# Designing a minibinder against a Streptomyces protein

The target is a halobacterial output domain-containing protein from Streptomyces, possibly just one domain of it.

Target sequence: MSSVEKCEAPLHVDRITEALKKTPDPTAAQVAETLHDLGYIAERVDMPRRAADHVEFTLDLRVMDGQLCLSGSTTGTRTTIEAYGGSPEVECQDVRRTS

The site comprises a helical stretch from Ser3 to Arg15, a segment from His36 to Arg44, and a mostly loop region from Asp60 to Asp65. An 85-residue binder meets it with its first two helices.

Starting design: NNKKALKEFLKPYAKQVRMDKEIYREALKMANGGDMSDEEIEKALEEFKKKEIKRQLKLISSKLKEKGFSEKDAEEALIELLKEN

Folding the sequences together gives this model.
Amino acid sequence: MSSVEKCEAPLHVDRITEALKKTPDPTAAQVAETLHDLGYIAERVDMPRRAADHVEFTLDLRVMDGQLCLSGSTTGTRTTIEAYGGSPEVECQDVRRTS
Amino acid sequence: NNKKALKEFLKPYAKQVRMDKEIYREALKMANGGDMSDEEIEKALEEFKKKEIKRQLKLISSKLKEKGFSEKDAEEALIELLKEN
Repeated sequence: MSSVEKCEAPLHVDRITEALKKTPDPTAAQVAETLHDLGYIAERVDMPRRAADHVEFTLDLRVMDGQLCLSGSTTGTRTTIEAYGGSPEVECQDVRRTS
Repeated sequence: NNKKALKEFLKPYAKQVRMDKEIYREALKMANGGDMSDEEIEKALEEFKKKEIKRQLKLISSKLKEKGFSEKDAEEALIELLKEN
């Protein structure tokens, strides 16, 4: 990721985290709606997926031929988002990351 | 009516371009440590806007065809929506 993308990432994370606090224990559809209201069009949002007690989502934020992807998990009140670099050859949701 | 319907369809894409631009503006300031002049920032944002409009039109080109809208009309309408804010 570029230095600009490294600065973009926390700005996205902060606004998403604050918006999700308004909907405790959201459904996948509610997460998708929140992201849409923030300006993330459906084409950039991999379909949010409800796990047992949280919703997982992936965002393609690549602009200006960049690499920025976000992968998140939320219960509404608690949101964890990881920023990472994608590639032109692999979609954000297909980038394998080991913990 | 056709132009009105086109603008309604394009509203969420205009919202995304505005969001992307404002985040890019702040990131550009942060990444450059305040060394860019206001003129340099605005020039970079204008280039960003032009590129993002083109990218959005490519993403939705199939939907534009289905609705009977030309990409040229869509580009002009998107530019107009961005001026309104």

All structures and binding effects here are computed, and none has been tested experimentally. Each candidate is compared with the working design, the best so far. Substitutions always refer to the binder.

## 1. K15R/Y24D

Lys15 hydrogen-bonds to the target's Asp37 backbone, and Tyr24 rests on target Val4. How do arginine and aspartate compare?

Result: The candidate ranks worse. Arginine loses the hydrogen bond, while aspartate leaves Val4 and sits near the target's Glu8, where charge repulsion is plausible.

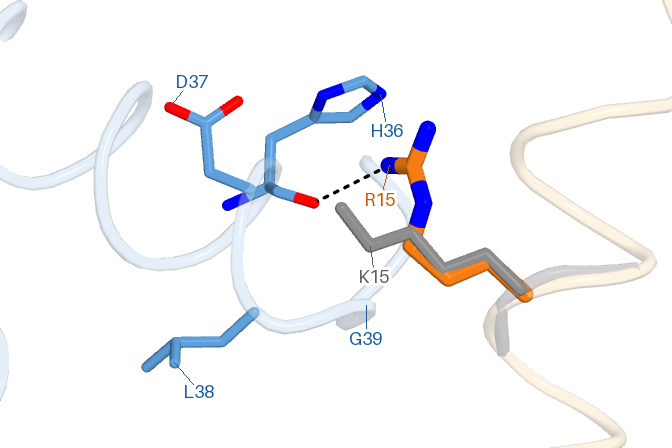
K15R near target His36 to Gly39, with the old side chain gray, the new one orange and target residues blue. These views use one predicted model apiece and draw its polar contacts as dashes; a bond that most other predictions lack is treated as absent in the text.

## 2. Q16Y/D20A

Gln16 touches target Gly39, Ile41 and Arg44, hydrogen-bonding to the Ile41 backbone; Asp20 forms a salt bridge with Arg44. What follows from changing both?

Result: Computed binding goes up, and this becomes the working design. Tyr16 lies against target Gly39, Tyr40, Arg44 and Leu61. Ala20 makes no lasting contact, but binder Arg55 gains a salt bridge to target Asp60. The ring's packing may outweigh the lost polar bonds, though neither substitution is tested alone.

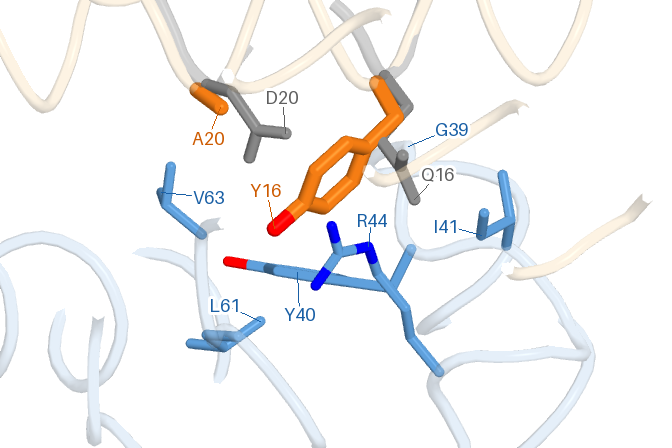
Q16Y/D20A with target Gly39, Tyr40, Ile41, Arg44, Leu61 and Val63.

## 3. M19L/A31N

Met19 lies against target His12, Arg15 and Tyr40, and Ala31 against Val4. Do leucine and asparagine suit these spots?

Result: The pair is expected to hurt. Asn31 adds a hydrogen bond to target Ser3, but Leu19 trades His12 for Gly39, and binder Tyr16 loses target Leu61. Branched leucine may fit less well than flexible methionine.

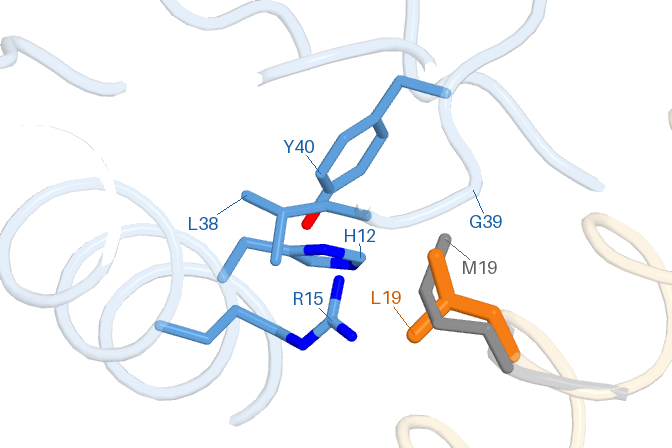
M19L with target His12, Arg15, Leu38, Gly39 and Tyr40.

## 4. Y16R/M30R

Tyr16 touches target Gly39, Tyr40, Arg44 and Leu61, while Met30 covers Cys7 and Leu11. What happens with arginine at both?

Result: Computed binding goes down. Arg16 gives up Tyr40 and Leu61 and brings positive charge beside target Arg44. Arg30 keeps methionine's partners but places a charge on a nonpolar patch. Either could be costly.

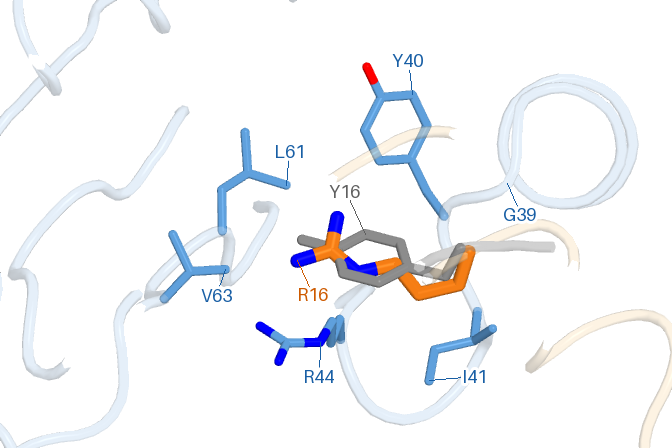
Y16R with target Gly39, Tyr40, Ile41, Arg44, Leu61 and Val63.

## 5. K15H/M19Y

Lys15 bonds to the target's Asp37 backbone, and Met19 meets His12, Arg15 and Tyr40. How do two rings fare here?

Result: The ranking is about the same, so the working design stays. His15 bonds to the backbone of target Leu38 instead, and Tyr19 loses His12 but hydrogen-bonds to Tyr40. Gains and losses appear to balance.

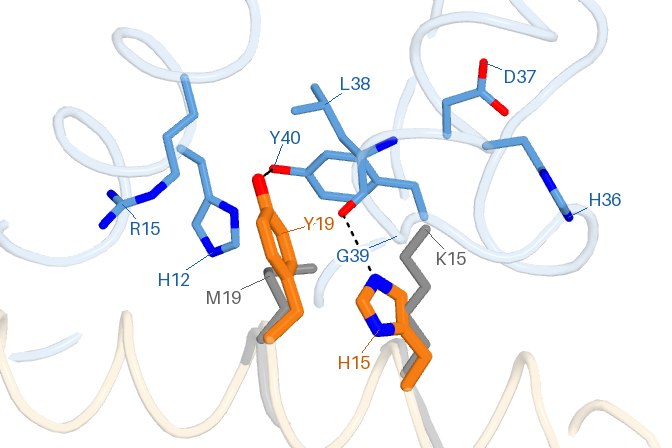
K15H/M19Y with target His12, Arg15 and His36 to Tyr40.

## 6. A5E/P12D/Y13A/Q56L

Ala5 has no stable partner, and Pro12 and Gln56 only graze the target. Tyr13 contacts target Ile41 and hydrogen-bonds to Glu43. What do these four substitutions do?

Result: Computed binding is essentially unchanged, and nothing is kept. Ala13 gives up nearly all of tyrosine's contacts, but Asp12 bonds to target His36 and Leu56 settles on Ile41, perhaps compensating. Glu5 makes no steady contact.

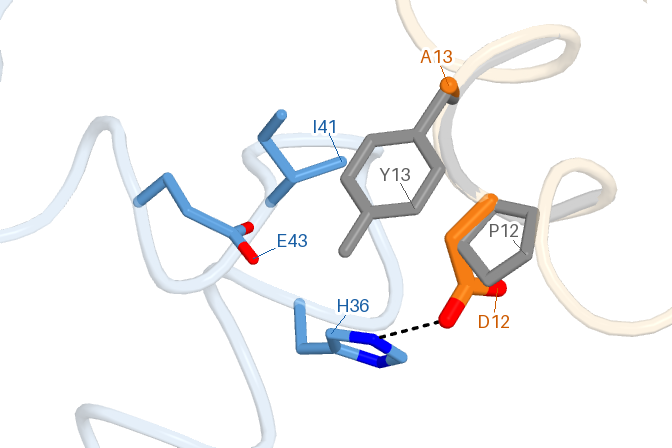
P12D/Y13A with target His36, Ile41 and Glu43.

## 7. I23E/K51E/E52Q/L59N

Ile23 sits among target Glu8, Leu11 and His12, and Lys51 against Val63 and Met64. Glu52 pairs with target Arg44, which Leu59 also touches. How does a more polar face perform?

Result: It ranks far worse. Glu23 gains a salt bridge to target Arg15, yet puts charge beside Leu11, a likely penalty. Glu51 loses Val63, Gln52 retains only a hydrogen bond to Arg44, and Asn59 shifts to Glu43, so the cause may be shared.

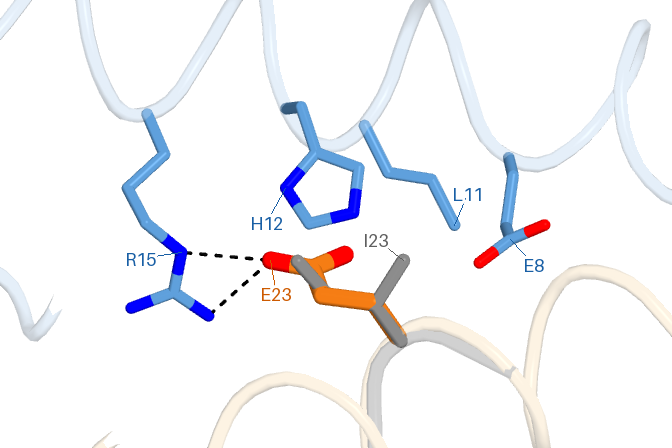
I23E with target Glu8, Leu11, His12 and Arg15.

## 8. Y13W/K15V/A31S/E52W

Tyr13, Lys15 and Glu52 make polar bonds to target Glu43, Asp37 and Arg44 respectively; Ala31 touches Val4. What is the effect of replacing all four?

Result: Computed binding drops sharply. Trp13 and Ser31 preserve their contacts, but Val15 loses the backbone bond and Trp52 exchanges the salt bridge for contact with target Val63. Those losses together may account for the decline.

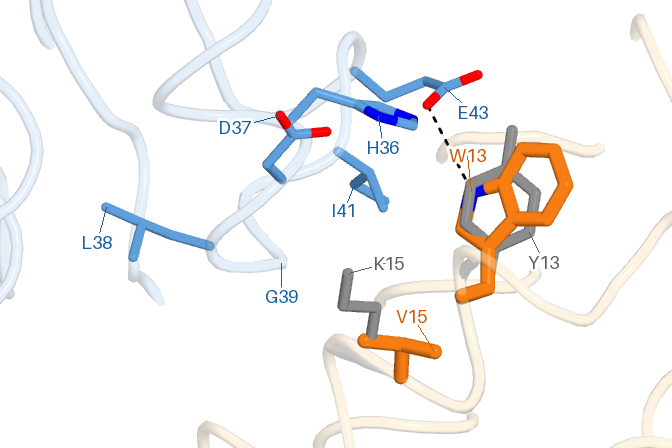
Y13W/K15V with target His36 to Gly39, Ile41 and Glu43.

## 9. Y24R/N32F

Tyr24 leans on target Val4, and Asn32 has no regular partner. How do arginine and phenylalanine compare?

Result: The candidate ranks better and becomes the working design. Arg24 retains Val4 and forms a salt bridge with target Glu8, while binder Leu28 also reaches Val4. Phe32 only brushes the target. Charge complementarity is the likely reason, consistent with the earlier aspartate candidate, although both involve a second substitution.

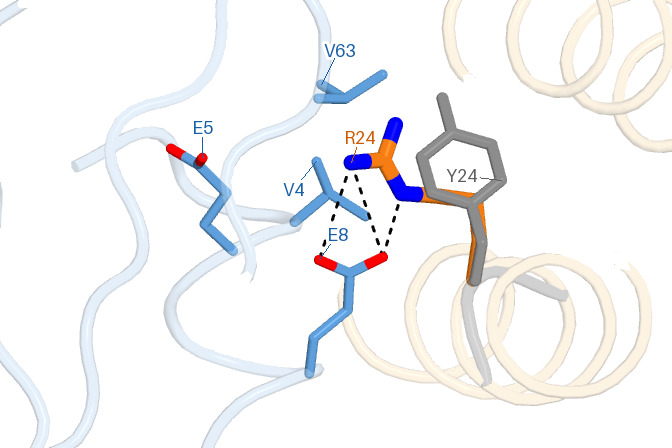
Y24R with target Val4, Glu5, Glu8 and Val63.

## 10. K15F/E52K

Lys15 bonds to the target's Asp37 backbone, and Glu52 meets Arg44 and Val63. What do a ring and a charge reversal bring?

Result: They are expected to hurt. Phe15 touches target Gly39 but cannot donate a side-chain hydrogen bond. Lys52 bonds to the target's Leu61 backbone, yet probably repels Arg44.

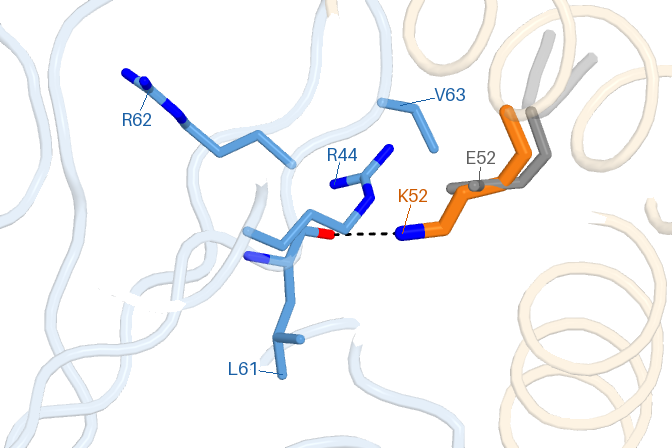
E52K with target Arg44, Leu61, Arg62 and Val63.

## 11. I23A/A27E

Ile23 contacts target Glu8, Leu11 and His12, and Ala27 fits against Cys7 and Glu8. What if one shrinks and the other grows?

Result: The candidate ranks far worse, and its position on the target cannot be modelled reliably. Presumably Ala23 removes nonpolar packing, while Glu27 crowds the target helix and repels its Glu8.

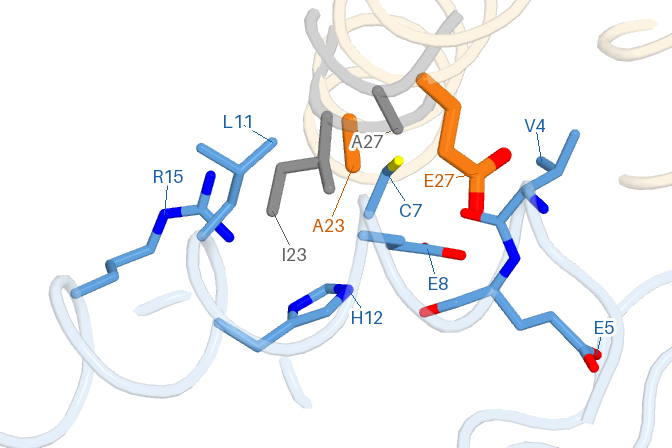
I23A/A27E with target Val4, Glu5, Cys7, Glu8, Leu11, His12 and Arg15.

## 12. A5D/A14R/Q56N/E75K

Ala5, Ala14 and Glu75 make no consistent target contact, while Gln56 now hydrogen-bonds to target Arg44. Does changing them matter?

Result: Computed binding goes up, and all four enter the working design. Asn56 keeps the Arg44 bond, and the other three still lack steady partners. The contacts do not explain the gain.

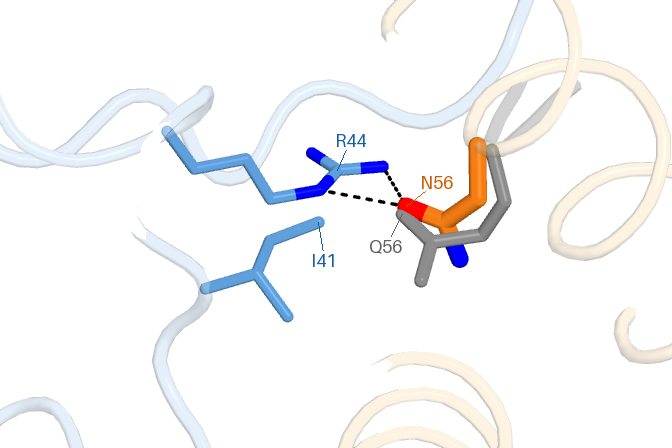
Q56N with target Ile41 and Arg44.

## 13. R24H/L59R

Arg24 touches target Val4 and pairs with Glu8; Leu59 rests on Arg44. How do histidine and arginine fare?

Result: The pair is expected to hurt considerably. His24 retains only a hydrogen bond to Glu8. Arg59 gains bonds to target Asp60 and the Glu43 backbone, but sits near target Arg44 and Arg62. Repulsion there and the lost Glu8 salt bridge may both contribute.

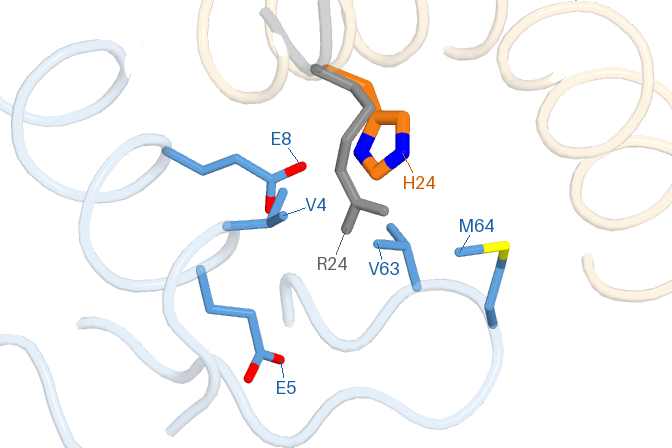
R24H with target Val4, Glu5, Glu8, Val63 and Met64.

## 14. R24V/E26K/A27K/E52D

Arg24 and Ala27 both meet target Glu8, Glu26 skims Leu11, and Glu52 pairs with Arg44. What follows from this rearrangement of charges?

Result: The candidate ranks far worse, with no dependable bound arrangement. Valine cannot form the Glu8 salt bridge, and lysine may be too large for position 27, but these explanations are tentative.

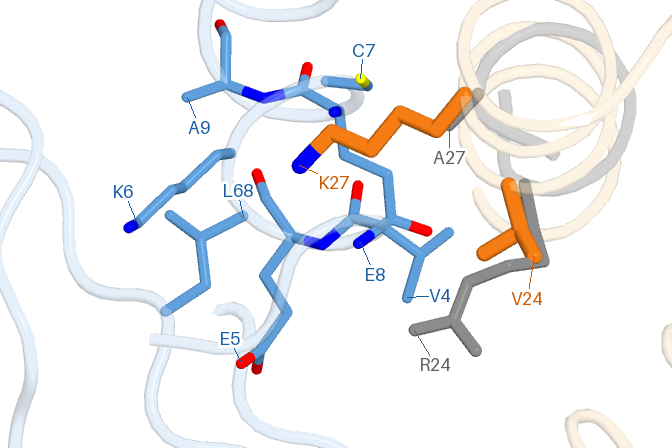
R24V/A27K, laid onto the earlier design's pose, with target Val4 to Ala9 and Leu68.

## 15. Y16A/R24H/E52R/K54F

Tyr16 spans target Tyr40, Ile41, Arg44 and Leu61. Arg24 and Glu52 pair with target Glu8 and Arg44, and Lys54 touches Met64. How does this combination rank?

Result: Computed binding falls steeply. Ala16 scarcely reaches the target, and both salt bridges give way to hydrogen bonds, from His24 to Glu8 and from Arg52 to the Leu61 backbone. Phe54 keeps Met64. The losses probably add up.

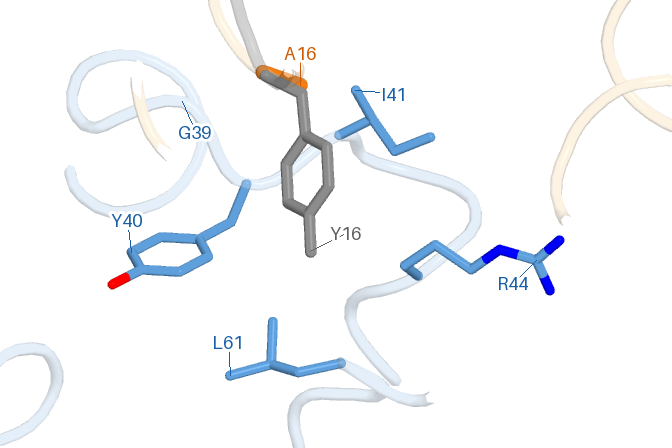
Y16A with target Gly39, Tyr40, Ile41, Arg44 and Leu61.

## 16. E26V/K51R/E52I/R55D

Glu26 grazes target Leu11, Lys51 touches Met64, and Glu52 pairs with Arg44. Arg55 pairs with target Asp60 but lies near Arg44 and Arg62. What do these substitutions do together?

Result: The candidate ranks about level and is not kept. Both salt bridges disappear, but Val26 contacts target Leu11, Ile52 keeps Val63, Arg51 keeps Met64, and Asp55 bonds to the Met64 backbone. Removing Arg55's repulsion may also compensate, so Glu52's salt bridge appears replaceable.

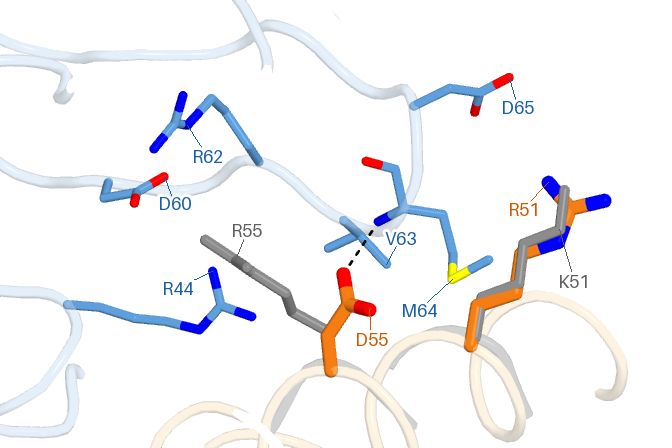
K51R/R55D with target Arg44, Asp60 and Arg62 to Asp65.

## What this target wants

The best design is candidate 12, carrying A5D/A14R/Q16Y/D20A/Y24R/N32F/Q56N/E75K. It ranks far better than the start, with a confidently predicted interface.

Final design: NNKKDLKEFLKPYRKYVRMAKEIRREALKMAFGGDMSDEEIEKALEEFKKKEIKRNLKLISSKLKEKGFSEKDAKEALIELLKEN

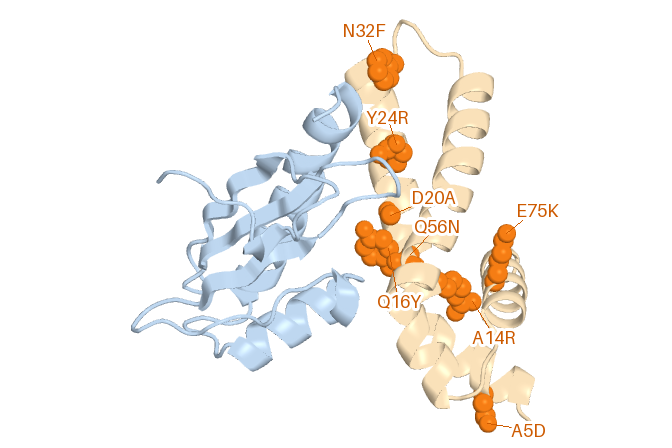
The final complex, with the target pale blue, the binder pale orange and side chains that differ from the start as orange spheres.

Every candidate combines substitutions, so single-position preferences are inferences. On the binder's first helix, the predictions favor tyrosine at 16 against target Tyr40, Arg44 and Leu61, and arginine at 24 opposite Glu8. They favor nonpolar Ile23, small Ala27 and Met30 along the target's Cys7 to His12 stretch. Position 15 seems to need a donor that reaches the target backbone, as lysine and histidine do, while 19 accommodates methionine or tyrosine.

On the second helix, the predictions favor Leu59 against target Arg44 and side chains that cover Val63 and Met64. Glutamate suits 52, although isoleucine is tolerated alongside other changes including R55D.

They disfavor added positive charge near target Arg44, acids near Glu8, large charged residues at 27, and alanine at 16 or 23. A new salt bridge offers no assurance of better predicted binding when nonpolar packing is traded for it.